Nanobody design against an antibiotic biosynthesis monooxygenase family protein

The target was an antibiotic biosynthesis monooxygenase family protein from Desulfobacteraceae, possibly a single domain of it.

Target sequence: MPVKVVIKRKFKNPDIPKISQMLVQARTNAMHEQGYISSETLRGCENPNEIVVLSMWEEKKDWDNFKDCSTRRELEAVFAEMLEAPAEAVVYRMGMGAP

Starting nanobody, numbered sequentially along the chain: EVQLQASGGGLVQAGGSLRLSCAASGRTDGIFVMAWFRQAPGKEREFVTAINLLVGKPSYTDSVKGRFTISRDNAKNTVYLEMNSLKPEDTAVYYCATSEIFALTVETYQRVDYYWGQGTQVTVSS

Predicted complex (target, then binder):
């Protein structure tokens, strides 16, 4: 069952070129993983330092494998230095139907 | 597609120095790691050093730490390997490589997929 992962980050310094490069890198790493479907990046209208990434995965286990892999953890540690608070990640099932 | 041109190899006496260069051309906008690997005759290719172009942090395998220095020239999409205090054990074909996959440590630099350049021979005589 596909899942959508919502990651919210609030950056303390608006170094937009660097943030953009890091987000591209996060997507590129995800694209090389089993079960990756798509992602999109949203920027807050009221708080432009708030950036949300929505990604979609074939199964929750595919996200769980990527979430914990060493290359992602290293990249997330670089993000953490730029954030006001830890990133917020929530996983949702696609749709309202039961199996 | 990316093209890699490695140069600067040669013959040098033990204790000597060499500077290798690796220039990237073509599709370079997705390159985040540039690395050097080496392969001695009859041995597996081994990691030497890499730099993450986003973070700017170099990493080195233990056997070259303190003797080799990787640096970059972003204007030319070029990395350099300054090799000092060379030993006969450093004799190998040195390969420049690039990756689109984020990595930051010796462990992860060895686990990502690379585009490989042509090798350049380094020979260190005793």

All structures and outcomes described here were predicted by a model, and none was measured experimentally.

The first trial changed the binder's Phe102 to Leu. This CDR3 residue lay against the target's Gln25, Glu74 and Leu75, and made a backbone hydrogen bond to Asn29. The variant was predicted to be a far poorer binder than the parent sequence, the best design to that point. The model could not place it reliably, perhaps because leucine, though hydrophobic, lacks the ring's broad, flat surface.

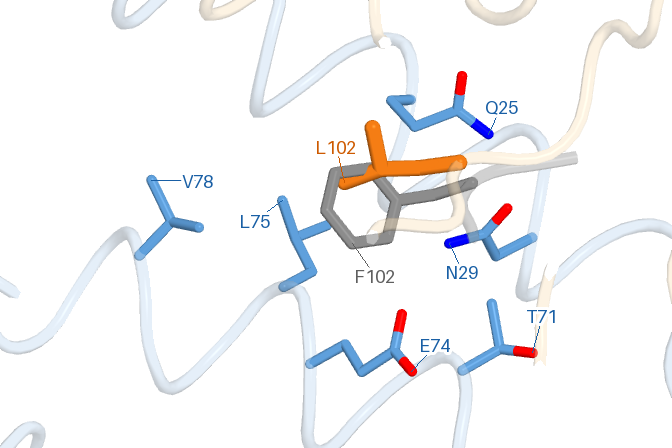
Phe102 to Leu near target Gln25, Asn29, Glu74 and Leu75, with the old side chain gray, the new one orange and target residues blue. Throughout, dashed lines are the polar contacts of just the one model drawn; only those that persist from model to model count as bonds in the text.

The second trial combined Phe102 to Met with Thr108 to Val. Thr108, also in CDR3, touched the target's Ser70, Thr71 and Glu74 and hydrogen-bonded to Glu74. On this prediction, the pair would make binding much weaker. No dependable binding position emerged, and this trial alone could not separate the two changes.

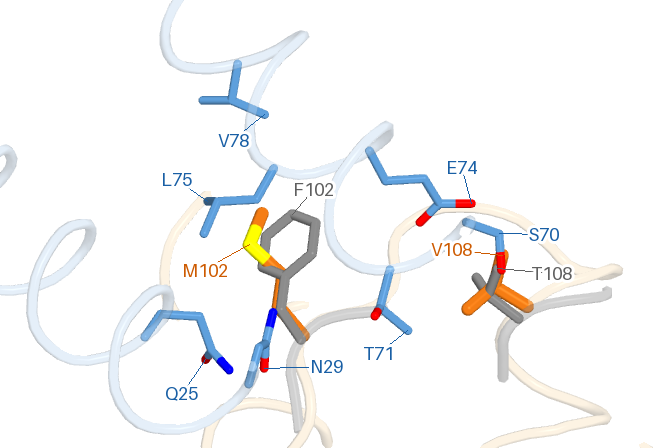
Phe102 to Met and Thr108 to Val, with target Gln25, Asn29, Ser70 and Glu74.

The third trial made Thr108 to Val alone, replacing the hydroxyl beside the target's Glu74 with a methyl group. The predicted effect was that binding got neither stronger nor weaker, and the parent sequence stayed. Val108 still touched Thr71 and Glu74 but lost Ser70 and the hydrogen bond, while small gains and losses elsewhere may have balanced out. The hydroxyl therefore seemed dispensable, which pointed to Met102 as the problem in the preceding trial.

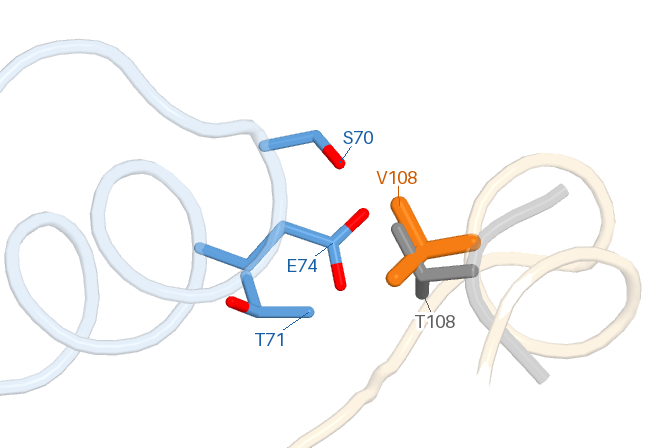
Thr108 to Val beside target Ser70, Thr71 and Glu74.

The fourth trial changed Glu100 to Arg, Phe102 to Asn and Leu104 to His. Glu100 and Leu104 made backbone hydrogen bonds to the target's Gln25 and Glu74 respectively, and Leu104 also rested against Glu74. This binder was predicted to stick far worse than the parent sequence. Its placement was uncertain. Losing the ring could have been enough, though the other changes may have contributed.

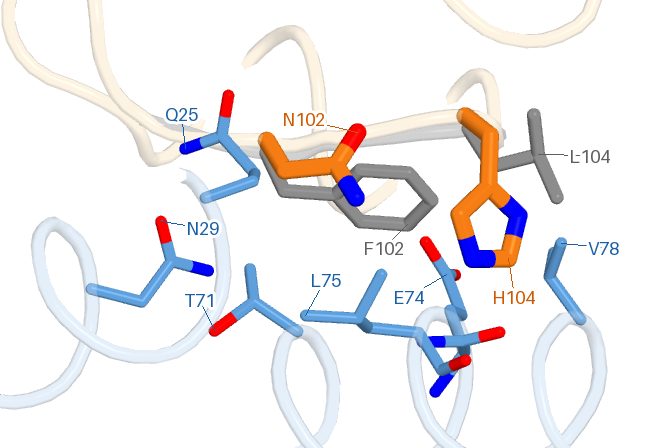
Phe102 to Asn and Leu104 to His, laid onto the earlier design's pose, with target Gln25, Asn29 and Glu74.

The fifth trial brought together Ile101 to Leu, Phe102 to Ser and Thr108 to Lys. Ile101 lay against the target's His32, next to the surface covered by Phe102. In the model, the combination hurt binding badly. No credible complex formed. Serine would leave most of the ring's space empty, but its share of the loss was not isolated.

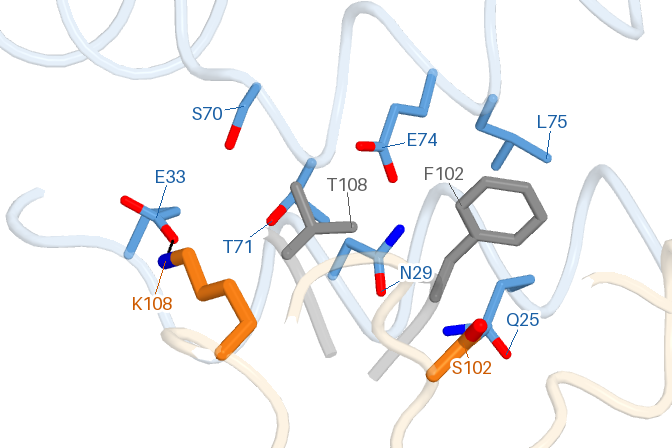
Phe102 to Ser and Thr108 to Lys, with target Gln25, Asn29, Ser70 and Glu74.

The sixth trial joined Phe102 to Leu with Leu104 to Pro and Thr105 to Ser. Like Leu104, Thr105 touched and hydrogen-bonded to the target's Glu74. In predicted binding, the variant greatly underperformed the parent sequence. It had no reliable placement, as with Leu102 alone, so it said little about the other two changes.

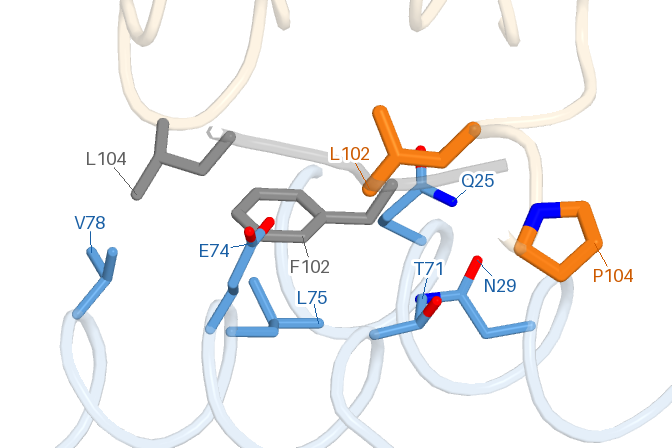
Phe102 to Leu and Leu104 to Pro, with target Gln25, Glu74 and Leu75.

The seventh trial changed Phe102 to Tyr, adding a hydroxyl to the ring that sat against the target's Gln25, Glu74 and Leu75. This was expected to be a far poorer binder than the parent sequence. The model again found no convincing arrangement. Aromatic character was apparently not enough, and the site may have had neither room nor a partner for a polar tip.

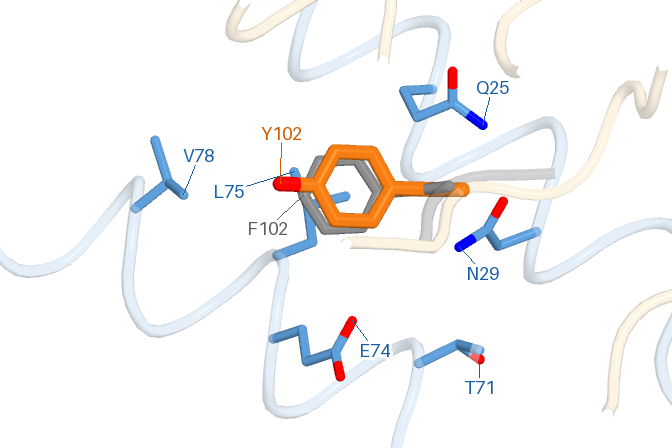
Phe102 to Tyr among target Gln25, Asn29, Glu74, Leu75 and Val78.

The eighth trial made Thr105 to Ser alone, removing a methyl group from a residue that touched and hydrogen-bonded to the target's Glu74. On this prediction, binding would be stronger, and the variant became the parent sequence. Ser105 bonded to Glu74 through both side chain and backbone. Binder Ile101 reached target Thr71 and binder Thr108 gained a hydrogen bond to target Ser70, although Leu104 no longer rested against Glu74. The smaller residue may have let the loop settle more closely on the helix.

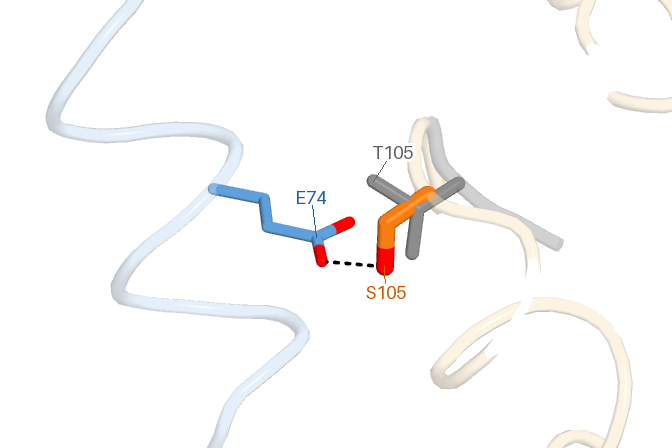
Thr105 to Ser beside target Glu74.

The ninth trial paired Phe32 to Leu in CDR1 with Pro58 to Thr in CDR2. Phe32 lay against the target's Gln25, while Pro58 had no lasting target contact. The predicted effect was stronger binding, and both changes were carried forward. Leu32 kept the Gln25 contact, Thr58 made no steady one, and the binder's Glu100 gained a hydrogen bond to the target's His32. A small adjustment of the loops was plausible, but neither change could be credited alone.

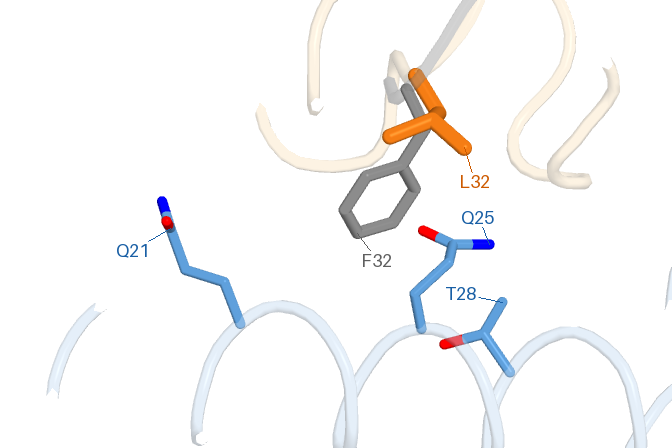
Phe32 to Leu near target Gln21, Gln25 and Thr28.

The tenth trial changed Phe102 to Trp and Thr108 to Gly. By then Phe102 also touched the target's Val78, and Thr108 hydrogen-bonded to both Ser70 and Glu74. This binder was expected to stick far worse than the parent sequence. It could not be positioned with confidence. Tryptophan may have been too large, and glycine removed a side chain from the interface, so either could have been responsible.

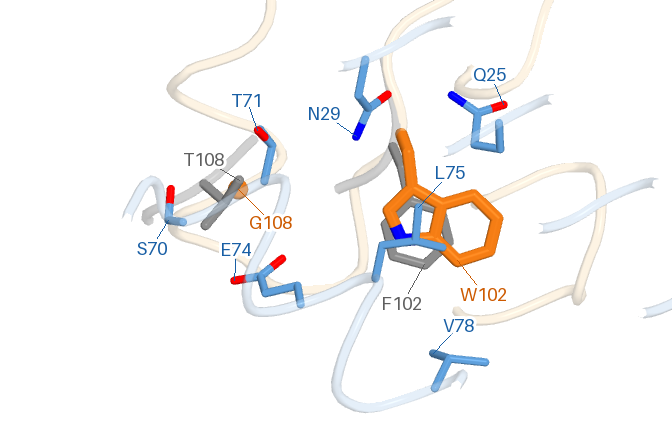
Phe102 to Trp and Thr108 to Gly, laid onto the earlier design's pose, with target Gln25, Ser70, Glu74 and Val78.

The eleventh trial changed Gly56 to Asp in CDR2, and Tyr109 to Leu and Val112 to Ile in CDR3. The first two had no consistent target contact, and Val112 only grazed the target's Thr71. Together the changes helped predicted binding, and all three entered the parent sequence. The new residues were just as peripheral as the old, and binder Ile101 lost a contact with target Asn29. The contacts did not explain the gain.

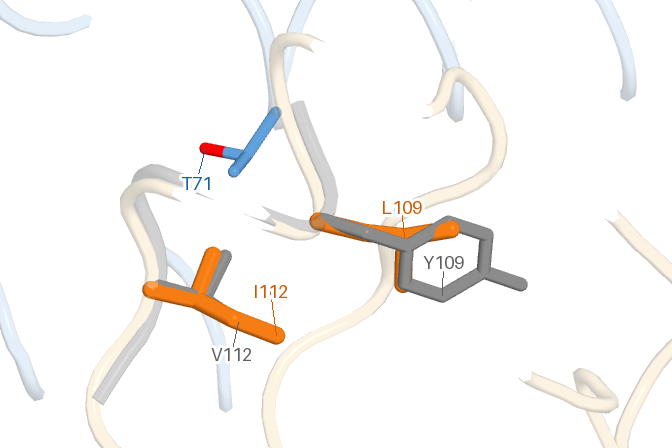
Val112 to Ile and Tyr109 to Leu, with target Thr71.

The twelfth trial changed Leu32 to Lys, at the CDR1 position resting on the target's Gln25. The variant's computed binding fell short of the parent sequence's. Lys32 still touched Gln25, but the binder's Leu54 lost the target's Met22. A long, charged side chain may have supported the neighbouring hydrophobic contact less well than leucine.

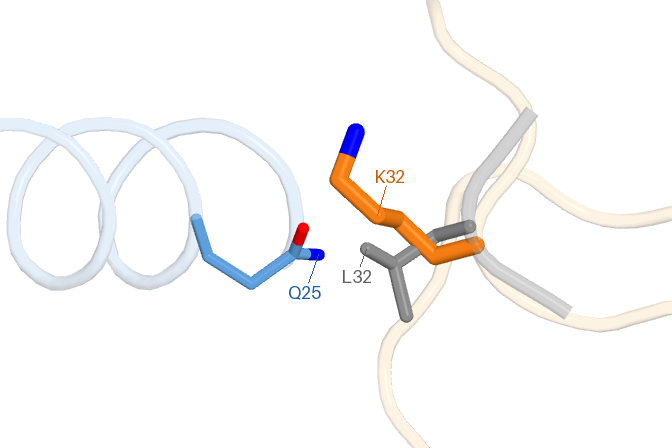
Leu32 to Lys beside target Gln25.

The thirteenth trial changed Leu54 to Glu in CDR2. Leu54 lay against the target's Gln21, Met22 and Gln25, with a backbone hydrogen bond to Lys18. The result was predicted to be a poorer binder than the parent sequence. The nanobody bound in a different position, with Glu54 touching target Val24 and forming a salt bridge to Arg27. A carboxylate probably suited the methionine surface badly, and the new ion pair did not appear to compensate.

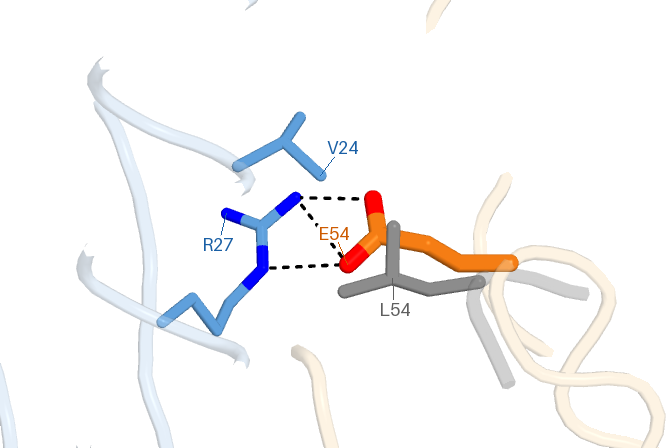
Leu54 to Glu, with the old binder laid onto the new pose, near target Val24 and Arg27.

The fourteenth trial combined Leu32 to Ile, Ile101 to Val and Thr108 to Ile. On the target, Leu32 touched Gln25, Ile101 touched His32 and Thr71, and Thr108 lay against Ser70, Thr71 and Glu74. On this prediction, binding would be much weaker. Ile32 kept its contact, but Val101 only brushed Thr71 and left His32, and Ile108 lost Thr71 and both hydrogen bonds. The backbone bonds from binder Leu54 to target Lys18 and from Phe102 to Asn29 also disappeared. A new salt bridge between binder Lys57 and target Glu81 evidently did not offset this broad loosening, which could not be traced to one change.

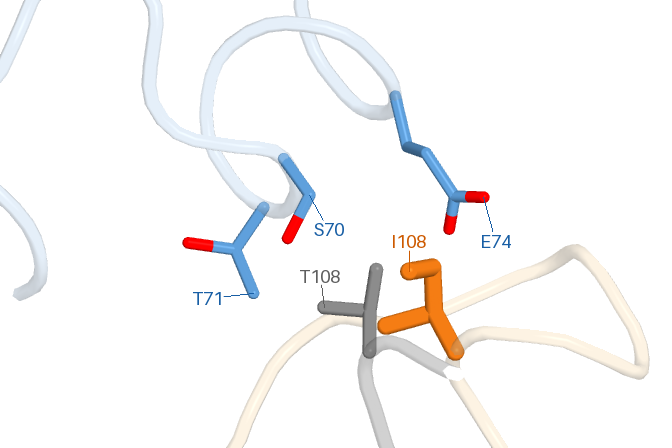
Thr108 to Ile beside target Ser70, Thr71 and Glu74.

The fifteenth trial changed Ile31 to Tyr, Leu32 to Val and Leu54 to Ile. Ile31 had no lasting target contact, while both leucines touched the target's Gln25 and Leu54 also covered Gln21 and Met22. The predicted effect was weaker binding. Tyr31 found no steady partner and Val32 kept Gln25. Ile54 retained Gln21 and the backbone bond to Lys18 but lost Met22 and Gln25. Branching closer to the backbone may have shortened its reach, though the change was not tried alone.

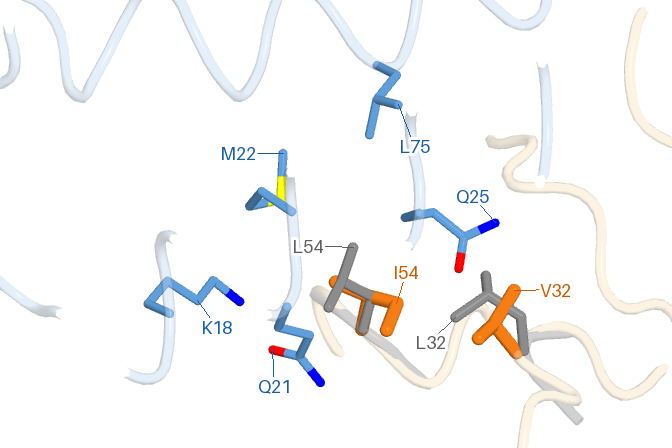
Leu54 to Ile and Leu32 to Val, with target Lys18, Gln21, Met22 and Gln25.

The sixteenth trial paired Phe102 to Gln with Thr108 to Ala, altering the ring against the target's Leu75 and Val78 and the hydroxyl beside Ser70 and Glu74. This binder was predicted to stick far worse than the parent sequence. No trustworthy placement was found. A polar amide was probably a poor substitute for the ring, although alanine may have added to the loss.

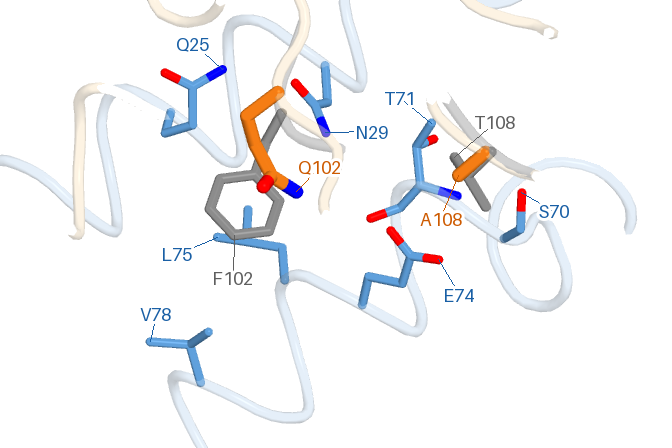
Phe102 to Gln and Thr108 to Ala, laid onto the earlier design's pose, with target Gln25, Ser70, Glu74 and Leu75.

The seventeenth trial changed Ala103 to Pro and Ile112 to Pro in CDR3. These residues only skimmed the target's Glu74 and Thr71 respectively. The pair hurt modelled binding severely. Pro103 lightly touched both target residues and Pro112 had no steady contact. Binder Ile101 traded Thr71 for Asn29, and Thr108 lost its hydrogen bond to Ser70. Proline restricts the backbone and lacks an amide hydrogen, so one or both may have distorted the loop.

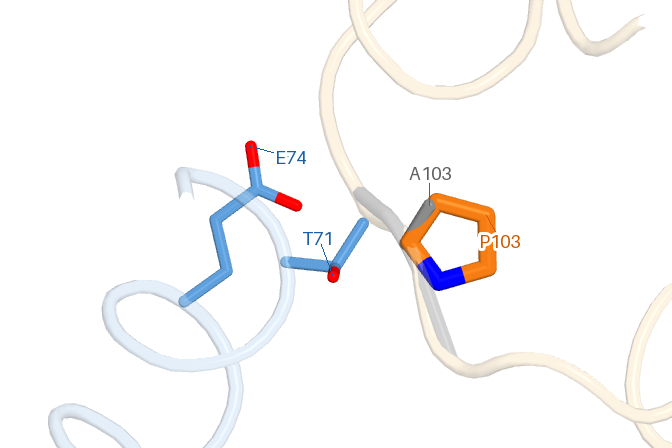
Ala103 to Pro near target Thr71 and Glu74.

The eighteenth trial changed Val55 to Phe, at a CDR2 position touching the target's Val78. In predicted binding, the variant fell far below the parent sequence. Phe55 kept Val78 and reached Met22, but its binder neighbour Leu54 lost Met22, Gln25 and the backbone bond to Lys18. The larger ring seemed to gain its contact by displacing Leu54.

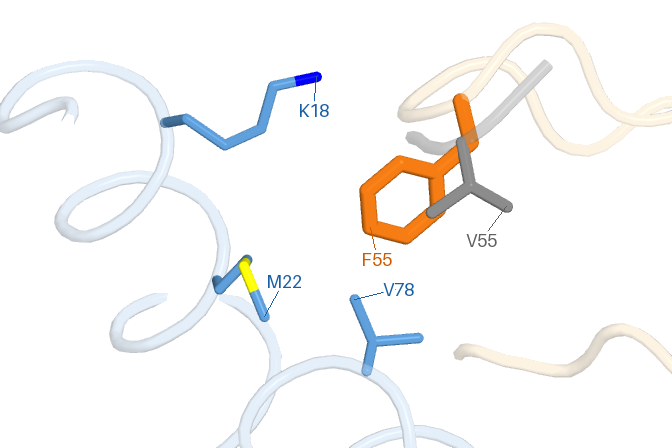
Val55 to Phe among target Lys18, Met22 and Val78.

The best design overall came from the eleventh trial and was predicted to bind far better than the starting nanobody, with a confidently modelled interface. It carried Phe32 to Leu, Gly56 to Asp, Pro58 to Thr, Thr105 to Ser, Tyr109 to Leu and Val112 to Ile.

Final sequence: EVQLQASGGGLVQAGGSLRLSCAASGRTDGILVMAWFRQAPGKEREFVTAINLLVDKTSYTDSVKGRFTISRDNAKNTVYLEMNSLKPEDTAVYYCATSEIFALSVETLQRIDYYWGQGTQVTVSS

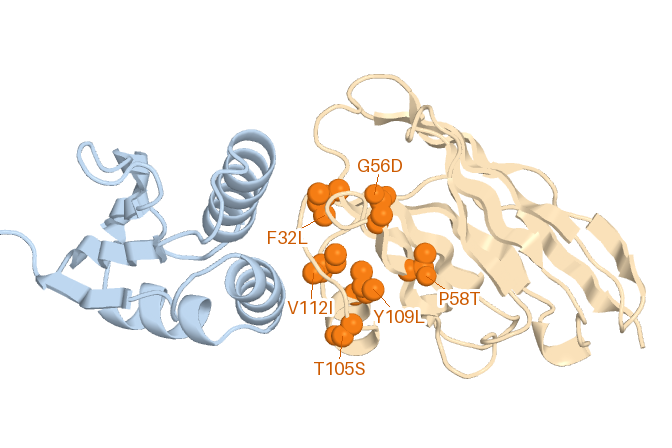
The final complex, with the target pale blue, the binder pale orange and side chains that differ from the start as orange spheres.

On this helical target surface, the predictions favored above all a phenylalanine at binder position 102, against target Gln25, Glu74, Leu75 and Val78, with its backbone bonded to Asn29. Every variant that replaced it fared far worse, including leucine and tyrosine tried alone. Target Glu74 was the main polar partner, engaged by the binder's Leu104 backbone, Ser105 and Thr108. Serine was preferred to threonine at 105, while 108 tolerated the similarly sized valine in the starting design. Binder Glu100 and Ile101 extended the interface to target His32.

In CDR1 and CDR2, the predictions favored modest hydrophobic side chains: Leu32 against target Gln25, Leu54 against Gln21, Met22 and Gln25, and Val55 against Val78. They argued against lysine at 32, glutamate at 54, a bulky ring at 55 and paired prolines at 103 and 112, and against gaining a new contact at the expense of those made by Leu54 and Phe102.